Interviewer: What is the target?

Designer: A Sel1 repeat family protein from unclassified Eubacteriales, possibly just one domain of it.

Interviewer: Here is the target sequence: MKEIIPMTFEIEKLEQDSKNGDGLSAYILGRSYFSTENGAECNYNKAFEWYKYGAEILNDPRCIYGEGICYDDGAGVKQDGQKANELFIKAYEPLTKLAEMNDPFAIFILGAYHFYGFAGVEKDDAKAFEKIYDAAMMGHLAGIYDIGTFYYNGTGVKIDYIKSKEYLKIASEAGLERAKQKLDEWEKDFNINDIE

And the starting minibinder: MTLEEMYAYVIDLYNNPVQLPKSDPNYEAAKEKVKEFLKLYVEVKGMSGVDPDDPELQEKMDNLRRLFNFITRLAAYDL

The predicted pose of the binder on its target:
């Protein structure tokens, strides 16, 4: 399927919706500052604050996962692997329920559980690819980007540079700066690889 | 994933400009985490005669795994 419509968001609207109790909006804000998405510059302190708000005030399992990532990495908060593991465990069952309801953000996160092996889930690149591919087909922007990377690296799927470029281009055109930067670097070698 | 496999992956990723462009907003953070990973890697390699179940070794291995995961998020993936 090549007619993916990426989901994009506006920071100001997300802030309004989060203040009105929308946990998903808090999660997307956390991601936006963590991963330089939706026009935000990377700011791990802001990412942690939005994840923490969504987790502790709104009880959103996607935000609970995001707070866990911040503790696991030491991003915006002092690293604490034990706390991170507790949050990954706490979020897992509620995330599976959201994924059963076809929430693309929960599906994407469950892909990360398979990719990293969080909460005792066995690390499995093929299962990670499947979950992230499903989220990408539903318009999840980081999912679209990651499928491009999976194809570039051969992680859970056979290397396919044509598909890699296709997915990275979709993410780049939707405004994901990291996708644009990879494509720009790849294009420096474009004539060497393509002419042959 | 073995310790040597993590090391090889980190080195390959760090040296691949397509996976880690210098213009990537994460470039400097990824570079710093690779330095942290390599330092801890050397420490763990120096513990080769230690009991595999030793708590200090296990904690260092856990931290290597966390650094590996963060490096992959900074450089290759958005997971």
């Amino acid at each position: 399927m090549k007619e993916i419509i990426p989901m994009t968001f506006e920071i100001e609207k997300l802030e309004q919706d989060s203040k009105n109790g929308d946990g998903l909006s808090a999660y997307i804000l956390g991601r936006s500052y963590f991963s330089t998405e939706n026009g935000a510059e990377c700011n791990y302190n802001k990412a942690f604050e939005w994840y923490k708000y969504g987790a502790e005030i709104l009880n959103d399992p996607r935000c609970i996962y995001g707070e866990g990532i911040c503790y696991d990495d030491g991003a915006g908060v002092k690293q604490d692997g034990q706390k991170a593991n507790e949050l990954f465990i706490k979020a897992y069952e509620p995330l599976t329920k959201l994924a059963e309801m076809n929430d693309p953000f929960a599906i994407f996160i469950l892909g990360a559980y398979h990719f990293y092996g969080f909460a005792g889930v066995e690390k499995d690149d093929a299962k990670a690819f499947e979950k992230i591919y499903d989220a990408a087909m539903m318009g999840h922007l980081a999912g679209i980007y990651d499928i491009g990377t999976f194809y570039y690296n051969g992680t859970g799927v056979k290397i396919d540079y044509i598909k890699s470029k296709e997915y990275l281009k979709i993410a780049s055109e939707a405004g994901l700066e990291r996708a644009k930067q990879k494509l720009d670097e790849w294009e420096k070698d474009f004539n060497i690889n393509d002419i042959e | 994933m073995t310790l040597e496999e993590m090391y090889a992956y980190v080195i390959d990723l760090y040296n691949n400009p397509v996976q880690l462009p210098k213009s990537d907003p994460n470039y400097e953070a990824a570079k710093e985490k690779v330095k942290e990973f390599l330092k801890l890697y050397v420490e763990v390699k120096g513990m080769s005669g230690v009991d595999p179940d030793d708590p200090e070794l296990q904690e260092k291995m856990d931290n290597l795994r966390r650094l590996f995961n963060f490096i992959t998020r900074l450089a290759a993936y958005d997971l």

Where do they meet?

Designer: On a mostly helical site mixing aromatic and charged residues. The binder contributes a loop around V18, its third helix and its tail, where L79 nestles among the target's F108, A112, F115, Y116 and I132. All structures here are modelled, and every verdict on binding is a prediction from those models. Each variant is compared with the parent, the best design so far.

Interviewer: Does the V18M, N26W variant retain less affinity than the parent?

Designer: Yes, far less is predicted. In the loop, M18 keeps valine's contacts with the target's Y152 and W186 but trades E185 for K182. In helix 2, N26 only grazes the target, whereas W26 lies against its S35, T36, C42 and R178 and hydrogen-bonds to Y44. Those added contacts don't explain the drop, and either substitution could be responsible.

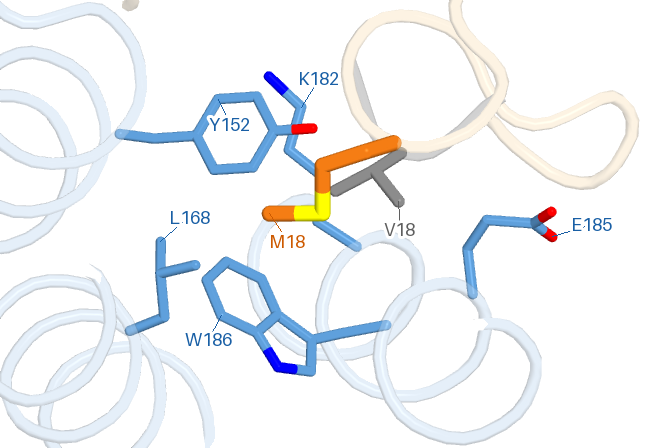
V18M near the target's Y152, K182, E185 and W186, with the old side chain gray, the new one orange and target residues blue. Here and below, any dashes link polar atoms that lie close in one sampled model; the text counts only contacts that most of the models share.

Interviewer: Should I worry that T72I might wreck binding?

Designer: No, it is predicted to enhance it. In helix 3, threonine merely brushes the target's F115 and Y116, while isoleucine settles against F115. A larger, nonpolar side chain probably suits that aromatic surface. The binder's L79 also gains a backbone hydrogen bond to the target's D146. This variant becomes the parent.

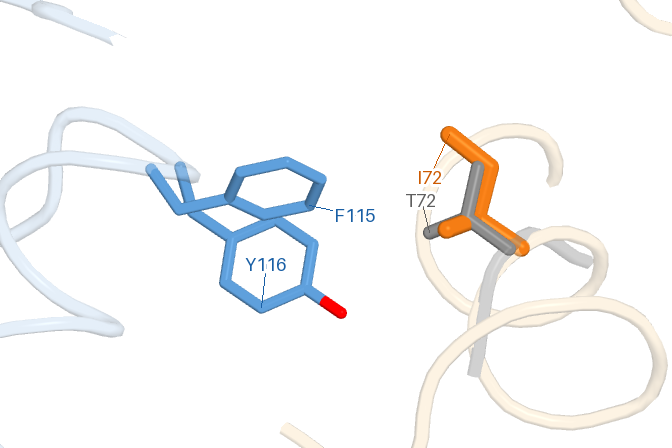
T72I beside the target's F115 and Y116.

Interviewer: Would the binder bind better or worse after A29L and D78Q?

Designer: Better, in the model. L29 reaches from helix 2 to the target's Y44, which alanine does not. In the tail, D78 forms salt bridges with the target's R31 and R178 but sits near the negative E37. Neutral Q78 gives up the bridges and hydrogen-bonds to both E37 and R178. The binder's S23 loses a hydrogen bond to the target's Q181. New packing, relieved repulsion or both may account for the gain, and both substitutions carry forward.

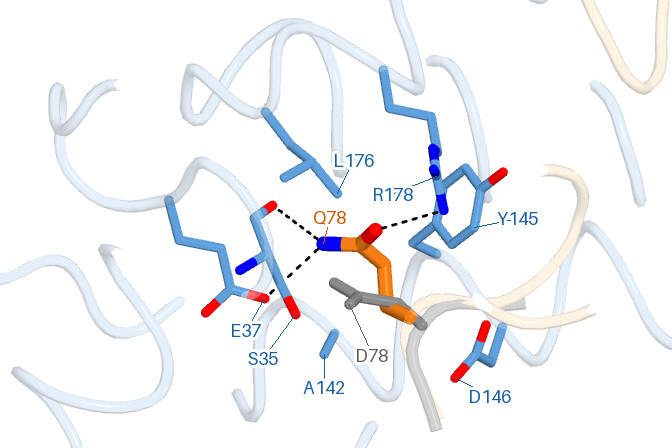
D78Q among the target's S35, E37, Y145, D146 and R178.

Interviewer: Is R73Y with Y77H a stronger or weaker candidate?

Designer: Much weaker, by prediction. R73, in helix 3, pairs with the target's D73 and contacts I69 and Y116. Tyrosine abandons these for F34 and S35. In the tail, H77 still touches the target's F115, D146 and F150 but loses tyrosine's hydrogen bonds to N153, T155 and R178. Either set of losses could matter.

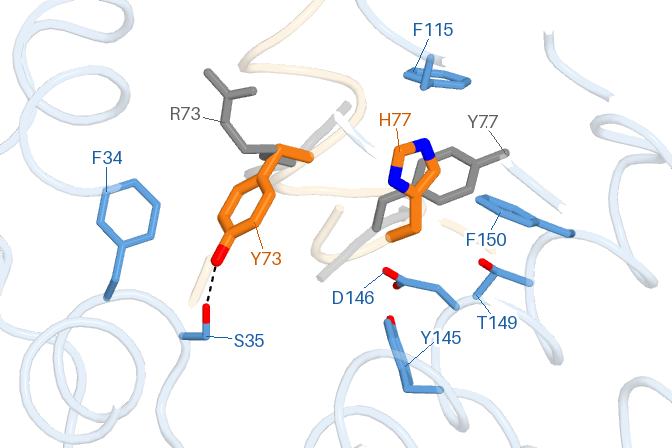
R73Y and Y77H with the target's F34, S35, F115, D146 and F150.

Interviewer: Does Q78R improve, impair or maintain binding?

Designer: It likely impairs it severely. Glutamine fits against the target's A142 and Y145 and bonds to E37 and R178. With arginine, the model cannot place the binder reliably, so there are no new contacts to trust. A long, positive side chain may be unwelcome near the target's R31 and R178.

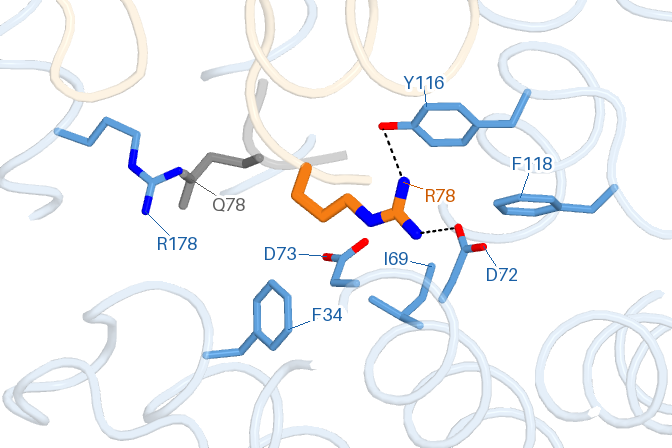
Q78R with the target's F34, D72, D73, Y116 and R178.

Interviewer: Do N26Q and R66P cost affinity?

Designer: Yes, a great deal is predicted to go. Q26 turns asparagine's glancing contacts into hydrogen bonds with the target's Y44 and R178. But P66 loses arginine's salt bridge to the target's D72 and its contact with G81, and some tail contacts disappear. Proline may also distort helix 3, making it my main suspect, though the pair leaves that unproven.

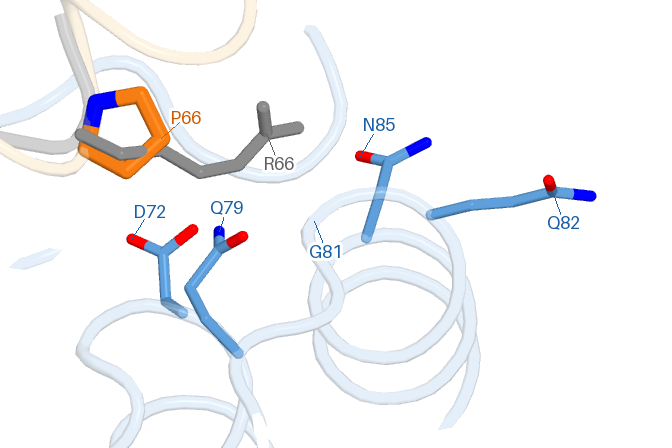
R66P near the target's D72, Q79 and G81.

Interviewer: Are K35E and F68K cause for concern?

Designer: No, together they should enhance binding in the model. Neither position, in helices 2 and 3 respectively, makes lasting contact with the target before or after. The binder's L79 picks up the target's F150, but the contacts don't reveal why, or which substitution helps. Both join the parent.

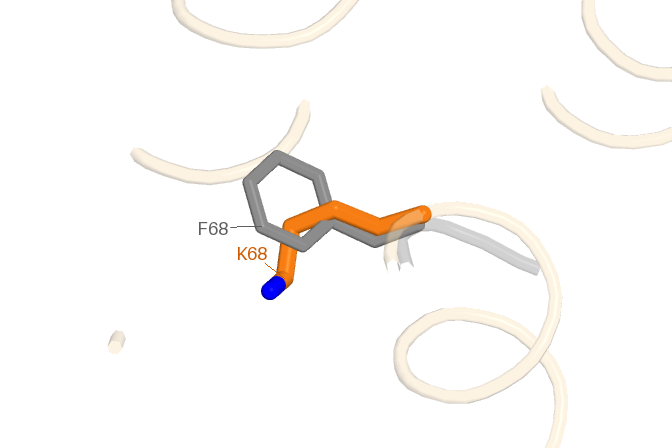
F68K, with no target residue near enough to draw.

Interviewer: Is binding better or worse with V18Q and R73Y?

Designer: Far worse, the model suggests. Q18 loses valine's packing against the target's Y152, E185 and W186, making only a backbone hydrogen bond to W186. Neighboring loop residues lose contacts too, despite scattered gains. Y73 again turns toward the target's F34 and S35, forfeiting salt bridges to D72 and D73. Both R73Y variants fare badly, which suggests the arginine matters, although each has a second substitution.

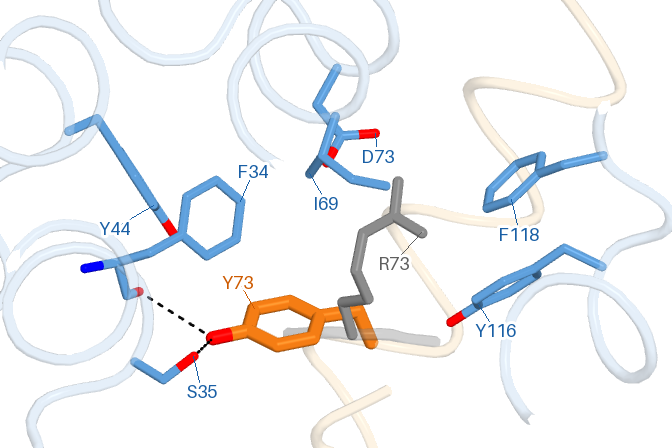
R73Y amid the target's F34, S35, D73 and Y116.

Interviewer: Would F70R make a stronger or weaker candidate?

Designer: Neither, it is predicted to be equivalent. In helix 3, phenylalanine rests against the target's Y44 and D73. Arginine loses Y44 but forms a salt bridge with D73, plausibly an even exchange. The parent keeps F70.

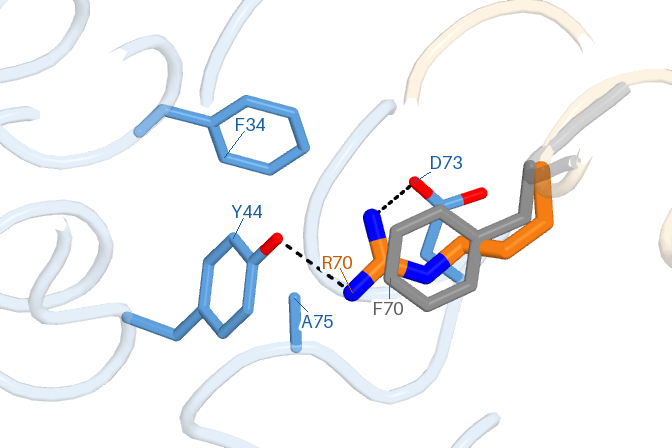
F70R beside the target's Y44 and D73.

Interviewer: What is your estimate for P21G?

Designer: It likely maintains binding. This loop proline leans on the target's E185, which glycine hardly reaches, and the binder's P17 loses its E185 contact too. Those contacts seem to contribute little. The parent is unchanged.

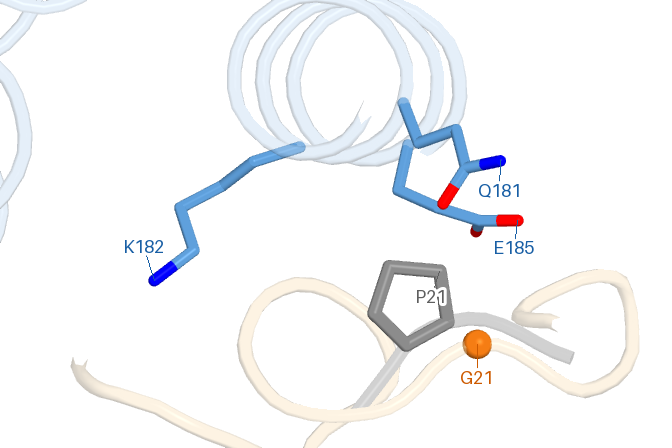
P21G near the target's Q181, K182 and E185.

Interviewer: Does the A75G variant hold less affinity?

Designer: No, about the same is expected. This helix 3 alanine only skims the target's Y145, R178 and K182, and glycine still skims the first two. The binder's V18 gains contact with K182. The methyl group appears dispensable, but removing it offers no advantage, so A75 stays.

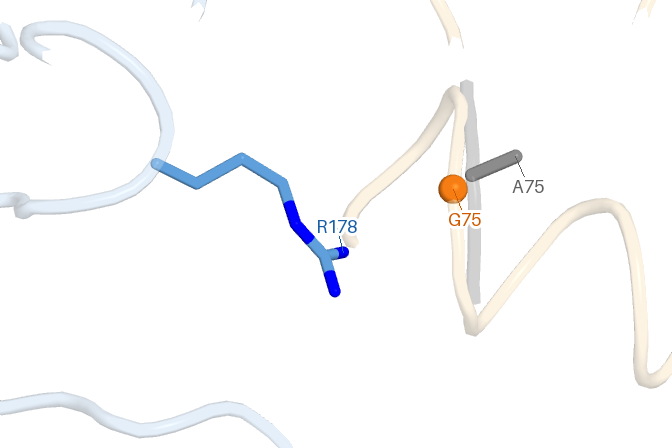
A75G next to the target's R178.

Interviewer: Could Y77F with Q78N ruin binding?

Designer: The prediction leaves it about where it is. F77 loses the hydroxyl's hydrogen bonds to the target's N153 and T155 but preserves the ring's contacts with F115, D146, T149 and F150. The shorter N78 still bonds to the target's E37 and R178. The ring and the amide therefore seem to matter more than the hydroxyl or the exact length. Neither substitution is kept.

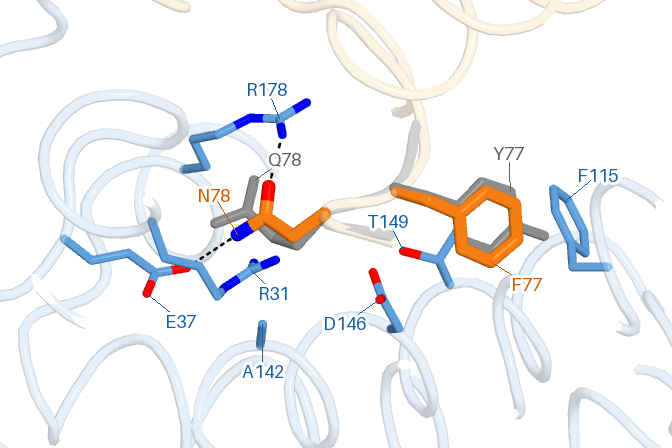
Y77F and Q78N among the target's R31, E37, F115, D146 and R178.

Interviewer: Better or worse after V18I and P21S?

Designer: Neither, modelled binding is similar. I18 meets the same target residues as valine, Y152, E185 and W186, consistent with a branched, nonpolar side chain suiting this spot. S21 keeps proline's contact with E185 and adds a hydrogen bond, while the binder's P17 loses touch with it. The parent stands.

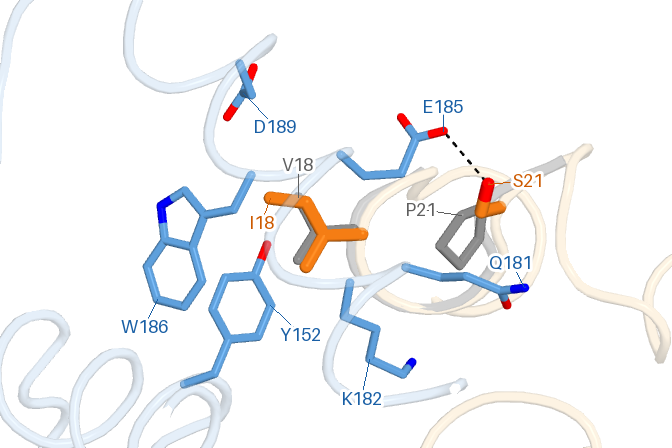
V18I and P21S near the target's Y152, E185 and W186.

Interviewer: Is the R73Q, L74D variant a stronger or weaker candidate?

Designer: Far weaker, as predicted, with no dependable bound arrangement. In the parent, R73 bridges to the target's D72 and D73, and L74 bonds through its backbone to R178. Glutamine cannot form salt bridges, and aspartate may unsettle helix 3. Their effects can't be separated.

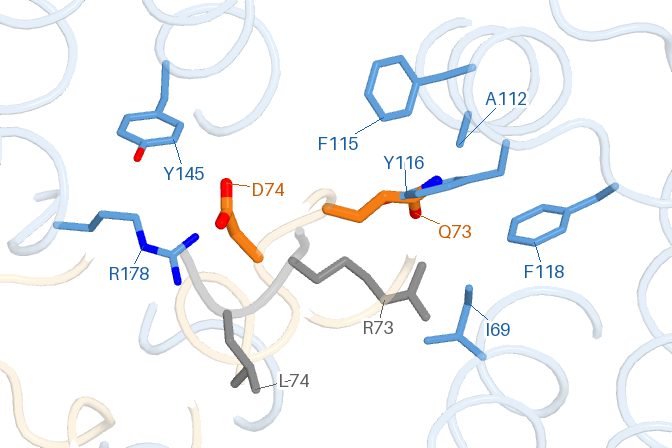
R73Q and L74D laid onto the parent's pose, near the target's I69, Y116 and R178.

Interviewer: Does S23D improve, impair or maintain binding?

Designer: It likely maintains it. The loop serine has only slight contact with the target's Q181. Aspartate comes near the target's negative E185 without an evident penalty, perhaps because this position is peripheral. It is not adopted.

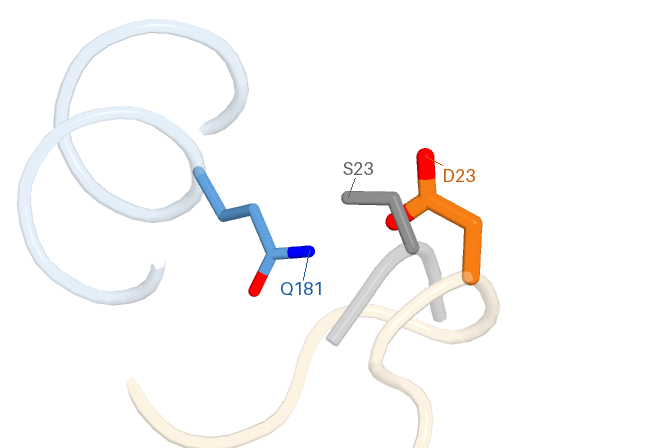
S23D near the target's Q181.

Interviewer: Which design is best overall?

Designer: The parent carrying A29L, K35E, F68K, T72I and D78Q. It is predicted to bind far better than the starting design, with a confidently modelled interface.

Its sequence is: MTLEEMYAYVIDLYNNPVQLPKSDPNYELAKEKVEEFLKLYVEVKGMSGVDPDDPELQEKMDNLRRLKNFIIRLAAYQL

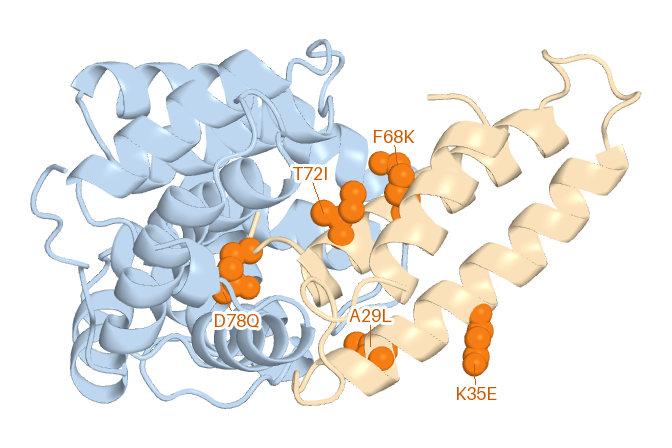
The final complex, with the target pale blue, the binder pale orange and side chains that differ from the start as orange spheres.

Interviewer: So what does this target want from a binder?

Designer: The predictions favor an interface carried by helix 3 and the tail. That means isoleucine at binder position 72 against the target's F115, and arginines at 66 and 73 facing its acidic D72 and D73. In the tail, they favor a tyrosine or phenylalanine ring at 77 and a neutral amide at 78 between the target's E37 and R178. Leucine fills the hydrophobic pocket at 79, though no variant changes it.

Elsewhere on the binder, valine or isoleucine suits 18, and leucine at 29 may help by reaching the target's Y44. E35 and K68 help as a pair, for unclear reasons. Positions 21, 23, 70 and 75 tolerate the changes tried.

The clearest thing to avoid is arginine at 78. On the evidence of paired substitutions only, the predictions also disfavor replacing R73, putting proline at 66, enlarging N26, or using methionine or glutamine at 18, aspartate at 74 or histidine at 77.